Designing a nanobody against an anti-sigma factor antagonist

The target is an anti-sigma factor antagonist from Alphaproteobacteria: MDIERLEIDGVSVAAPVGRVDSNTARELETVLVPLFDEAKAIAVDFERLTYISSAGLRVVLIAAKLSKAKNVPLALSGLSQPVREVFQISGFAKLFAIHDNRAQAVAALAKS

The starting nanobody, numbered sequentially rather than by an antibody scheme, is: EVQLVESGGGLVQAGGSLRLSCAASGFISFILFVDWYRQAPGKQRVVVASIDSGGITDYSNSVKGRFTISRDNAKNTVYLQMNSLKPEDTAVYYCAALAQPSPYSPAEEYWGQGTQVTVSS

Folding the sequences together gives this model.
């Protein structure tokens, strides 16, 4: 699984491509978890993500917990309709700052 | 309170089959996913199979084609059929669920106690 990495206006951006499933969820975890010790703010852009499994949702939960514990702001963006439905059904949509696109997420995080 | 109980583990020779069961009890509003994880000696716990509320399955490459996850909604039970077992499949197998305990609560994780599977050569 490819994960695009960049920094925009002081915000660390991670953008996974394809599927977060039983085979790739750990790859996402190994990229995201260390950022909470390095970055001032984190945006995860799901625009090119087509599927997220329960293992992937657990990685997102880990990220939410680290954001709170280490006081590192976290925002999500680019949820496709199928992924958005999973977040809505799970109740996760209420736990995160979710934006339509990467630019909006970065702008929100940079102003804090 | 939600409880998950695994059963069906044991000792089997390579090439053999086992069927694991995961029975859920307690008050649950909605189960989003049920997963099977395994932890081999000295290794980290990893997911091997999952099934969502709509019946969509996902498998790790190490078990795809050999293992099948299924569920029986009437019995509130999820199964893992394990065929063509290899010594590398030796592990404690855990059932896990991502489920809402009430209609207005975010989903929470629930884990079973684990069942040992040993595959001899």

All structures and binding effects here are computed, not measured, and may be mistaken.

Binder D58 hydrogen-bonds to target S22, L98 rests against target L57 and F92, and A107 shares a backbone hydrogen bond with target S90. What would you expect from D58N/L98W/A107Q?

Result: Expect much weaker binding. The mutant cannot be placed reliably on the target, so contacts offer no explanation. The starting design remains the parent, the best so far and the base for new replacements.

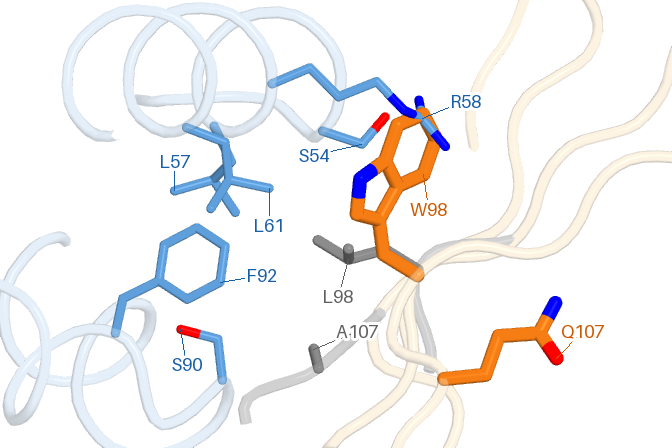
L98W and A107Q overlaid on the parent's pose near target L57, S90 and F92, with old side chains gray, new ones orange and target residues blue. These views use one predicted model apiece and draw its polar contacts as dashes; only those that persist from model to model count as bonds in the text.

Binder F30 lies against target I89, while Q100 only grazes target I89 and S90. Is binding diminished in the F30R/Q100R mutant?

Result: No, predicted binding is enhanced, and this becomes the parent. R30 has no steady contact here, but R100 hydrogen-bonds to the target's I89 backbone. Arginine's reach may help, though neither replacement is tested alone.

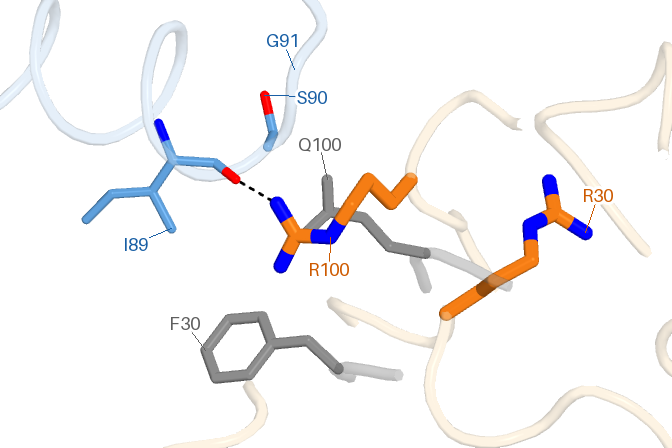
Q100R and F30R beside target I89, S90 and G91.

Binder S29, V34 and Y104 make no lasting target contact. Is S29Y/V34M/Y104E bad news for binding?

Result: No, good news: predicted binding rises, and all three replacements are kept. Binder L32 regains contact with target I89, but the new residues hold no steady contacts themselves, leaving the gain largely unexplained.

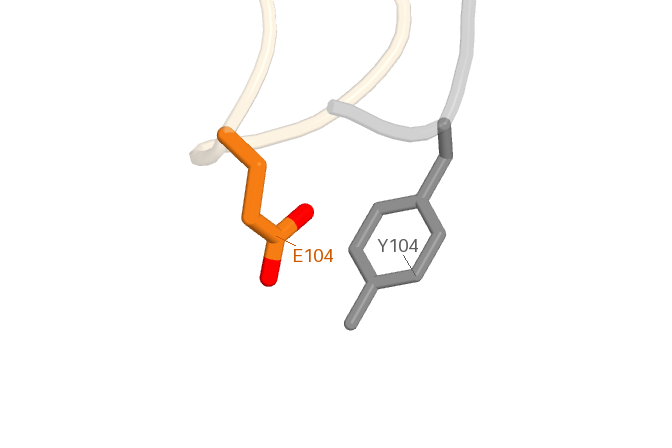
Y104E, with the old binder overlaid on the new pose and no target residue close enough to draw.

Binder D58 bonds to target S22, A96 brushes target R58, and P106 meets target G91 and L95. How should D58N/A96Y/P106L rank against the parent?

Result: Below it in predicted binding. N58 and L106 keep similar contacts. Y96 presses against target R58, which loses its salt bridge to binder D35 and its bond to the binder's A97 backbone. The ring may displace that arginine.

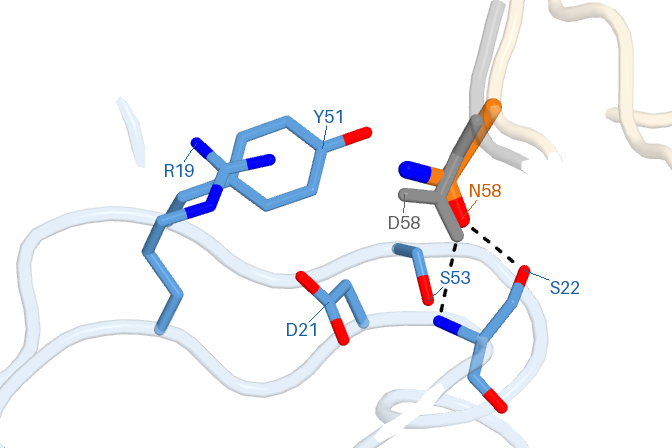
D58N near target R19, D21 and S22.

Binder L98 touches target L57, and E109 forms salt bridges with target R58 and K65. What would you expect from L98V/E109N?

Result: Expect much weaker binding, so the parent stays. V98 no longer reaches target L57, and N109 hydrogen-bonds to target R58 without either bridge. Lost hydrophobic contact and an uncompensated loss at target K65 may both contribute.

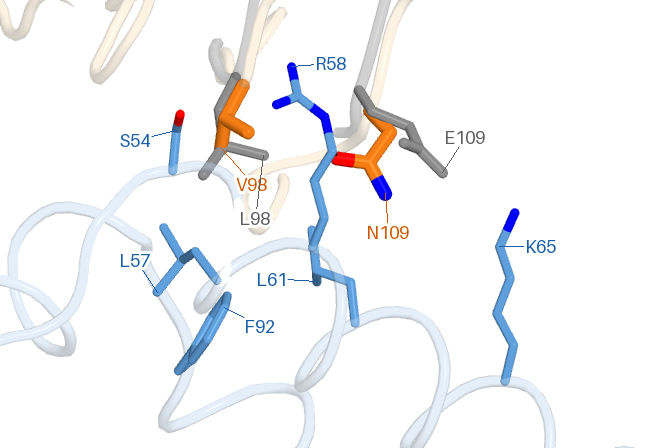
E109N and L98V near target L57, R58 and K65.

Binder S50 skims target S22 and S54, while D58 bonds to the side chain and backbone of target S22. Does S50K/D58E diminish binding?

Result: Yes, predicted binding is greatly diminished. K50 hydrogen-bonds to target S54, but E58 loses the S22 bonds, and bonds to target N23 and R26 also go. The longer side chains may push this edge of the interface apart.

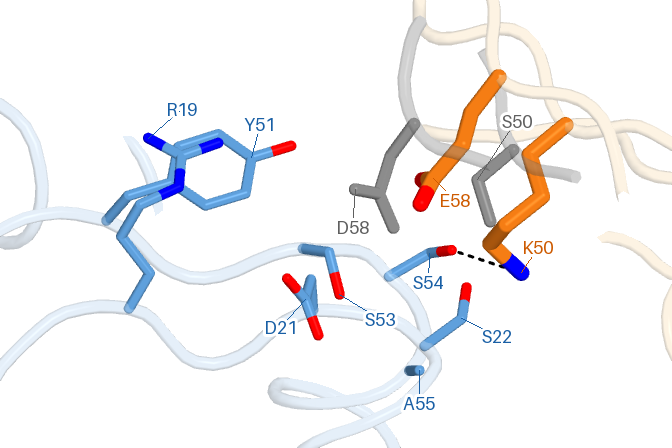
D58E and S50K near target D21, S22 and S54.

Binder D58 holds target S22, the A97 backbone bonds to target R58, and L98 contacts target L57. Is D58G/A97G/L98I bad news?

Result: Yes, modelled binding suffers. I98 still reaches target L57 and adds S54, but neither glycine keeps a steady contact. Lost hydrogen bonds and a looser backbone are plausible causes.

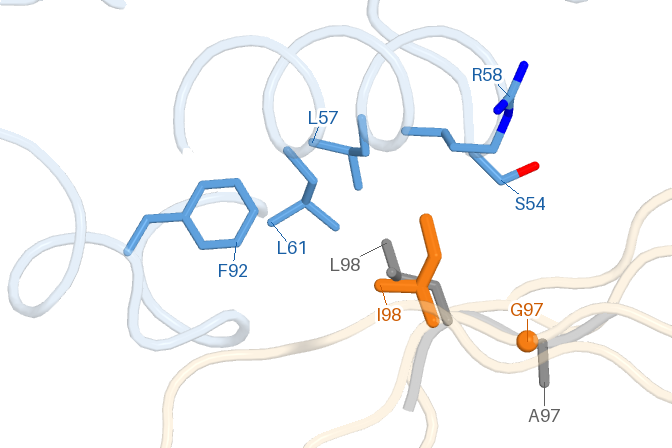
L98I and A97G near target S54, L57 and R58.

Binder L32 sits against target I89 and S90, and L98 against target L57. Where should L32T/L98D rank?

Result: Far below the parent in predicted binding. T32 retains only target S90. D98 forms a salt bridge with target R58 but leaves L57, and binder E109 loses target K65. A new charge pair apparently cannot repay the lost contacts.

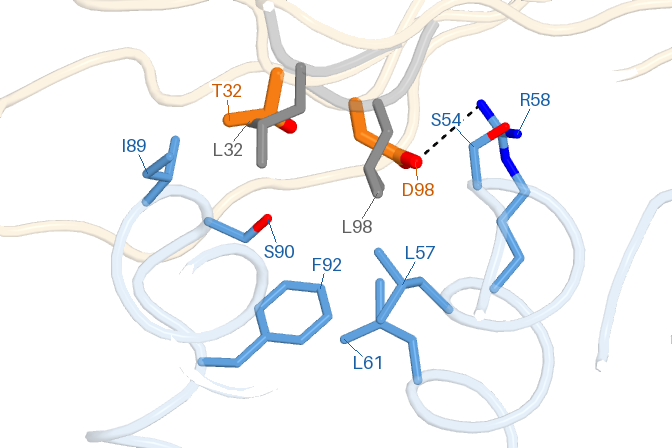
L98D and L32T near target L57, R58, I89 and S90.

Binder A96 lightly touches target R58, and L98 leans on target L57. What would you expect from A96D/L98H?

Result: Expect weaker binding. D96 only grazes target S54, while H98 hydrogen-bonds to it and gives up target L57. Salt bridges to target R58 and K65 are also lost, suggesting that these polar residues unsettle their neighbors.

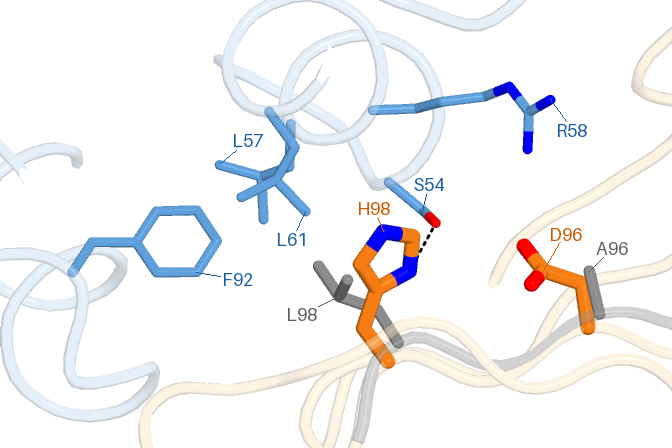
L98H and A96D near target S54, L57 and R58.

Binder D35 bonds to target S54 and R58, the Y59 backbone to target N23, and E109 to target R58 and K65. Is binding diminished in D35H/Y59L/E109L?

Result: Yes, sharply, by prediction. No dependable bound arrangement emerges, so the cause is uncertain, but removing both acidic partners of target R58 could be costly.

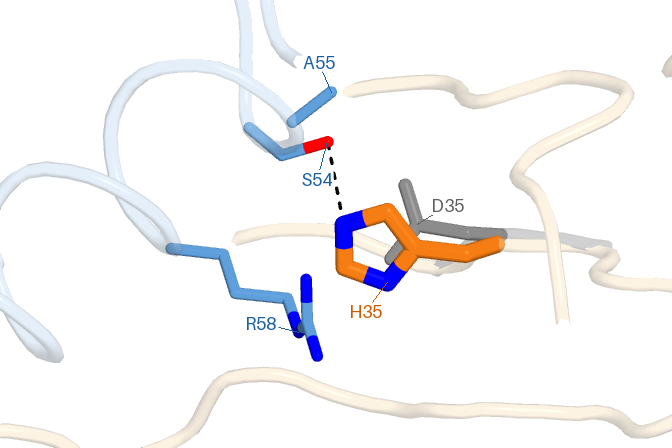
D35H near target S54, A55 and R58.

Binder F33 covers target S53, S54 and L57, the Y59 backbone bonds to target N23, and P106 meets target G91 and L95. Is F33Y/Y59A/P106Y bad news?

Result: It is neutral news: predicted binding is about the same, and the parent stays. All these contacts survive, and Y106 adds target L61. Tolerance makes sense, since position 33 stays aromatic and position 59 bonds through its backbone.

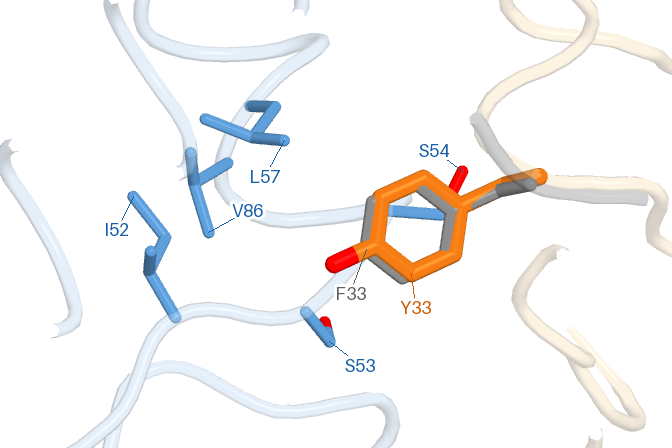
F33Y beside target S53, S54 and L57.

Binder R30 now touches target I89, R100 bonds to that residue's backbone and touches target S90, and E104 has no steady partner. How should the reversion R30F/R100Q/E104Y rank?

Result: Below the parent in computed binding. F30 still touches target I89 and Y104 remains unengaged, but Q100 keeps only target S90. The lost backbone bond is the likeliest explanation.

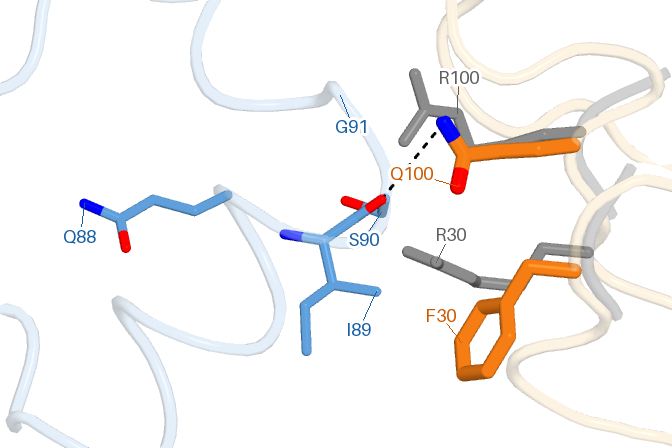
R100Q and R30F near target I89 and S90.

Binder G54 and S105 lack steady target contacts, while E109 pairs with target R58 and K65. What would you expect from G54K/S105V/E109S?

Result: Expect stronger binding, and this mutant becomes the parent. K54 and V105 make no steady contact. S109 hydrogen-bonds to target R58, while binder E108 takes over the bridge to target K65. That handover may make E109 dispensable, although the source of the gain is unclear.

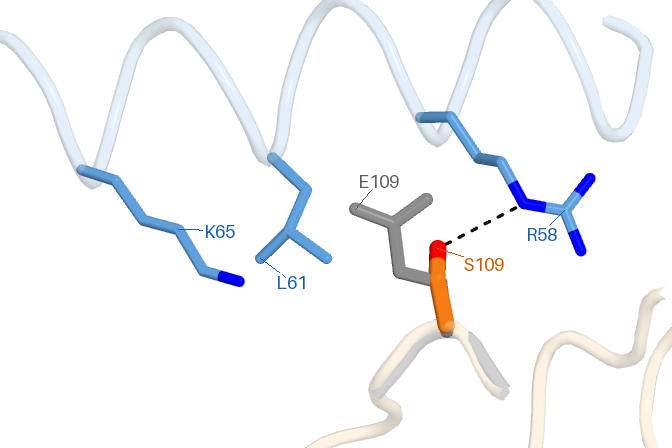
E109S near target R58, L61 and K65.

Binder L32 contacts target I89 and S90, and A107 bonds backbone to backbone with S90. Does L32N/A107S diminish binding?

Result: Yes, predicted binding is diminished. N32 keeps only target I89, and S107 has no lasting contact. The patch around target S90 seems to prefer nonpolar side chains at one or both positions.

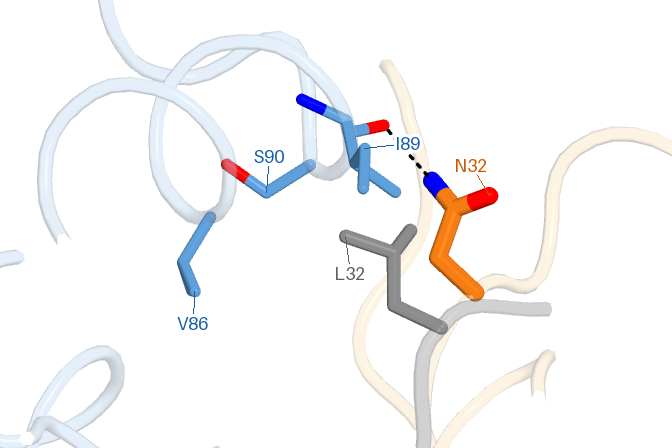
L32N near target V86, I89 and S90.

Binder R30 touches target I89, D35 bonds to target S54 and R58, and R100 bonds to the target's I89 backbone. Is R30S/D35R/R100I bad news?

Result: Yes, predicted binding suffers badly. The mutant has no trustworthy placement from which to read contacts, but R35 would plausibly repel target R58, which aspartate attracts.

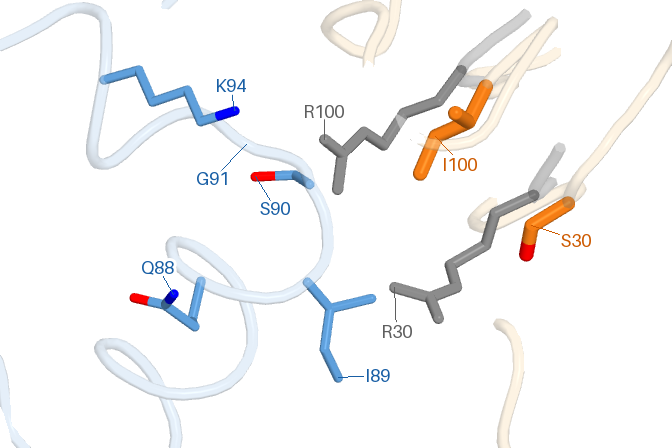
R100I and R30S overlaid on the parent's pose near target I89, S90 and K94.

Binder L98 contacts target L57 and R58, R100 bonds to the target's I89 backbone near K94, and E104 brushes target K94. How should L98I/R100I/E104D rank?

Result: Below the parent in predicted binding. I98 keeps its partners and adds target S54, while D104 has none. I100 touches target S90, but its side chain cannot hydrogen-bond, and binder R30 and L32 also lose target I89. That loosened hold probably outweighs any relief of repulsion from target K94.

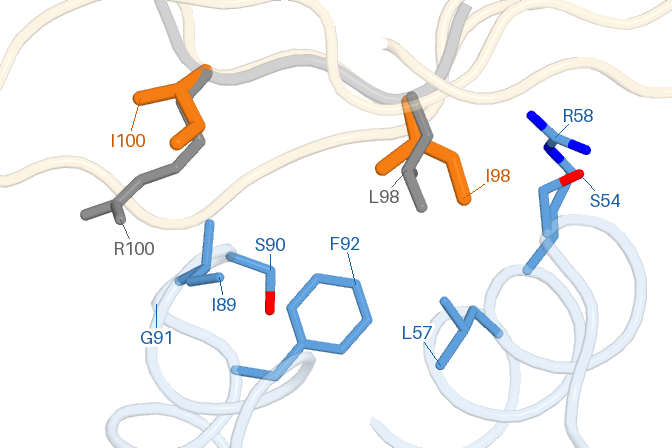
L98I and R100I near target L57, R58, I89 and S90.

The best design carries S29Y/F30R/V34M/G54K/Q100R/Y104E/S105V/E109S and is predicted to bind far better than the start: EVQLVESGGGLVQAGGSLRLSCAASGFIYRILFMDWYRQAPGKQRVVVASIDSKGITDYSNSVKGRFTISRDNAKNTVYLQMNSLKPEDTAVYYCAALARPSPEVPAESYWGQGTQVTVSS

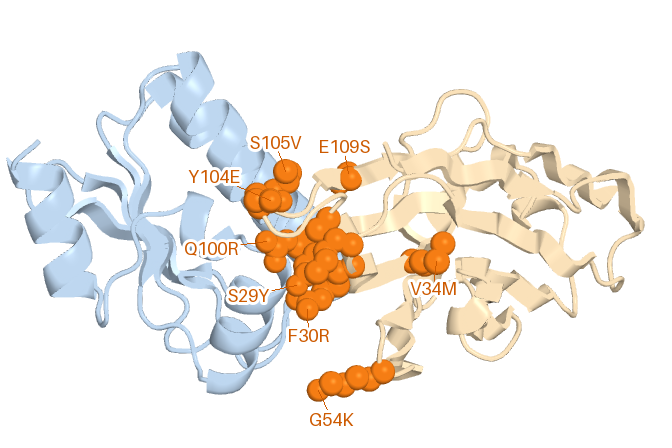
The final complex, with the target pale blue, the binder pale orange and side chains that differ from the start as orange spheres.

The predictions favor hydrophobic binder residues over the target's helices: leucine at 98 and an aromatic ring at 33 against target L57, with L32 and A107 around target I89 and S90. They also favor aspartate at 35 for target S54 and R58, aspartate at 58 for target S22, and arginine at 100 for the target's I89 backbone. Serine suffices at 109 when binder E108 pairs with target K65, and positions 59 and 106 allow some variety.

They disfavor changing binder L98 or D58, removing the negative charge at 35, making 32 polar, and adding bulk or charge at 96. Because every mutant combines replacements, each of these preferences is an inference.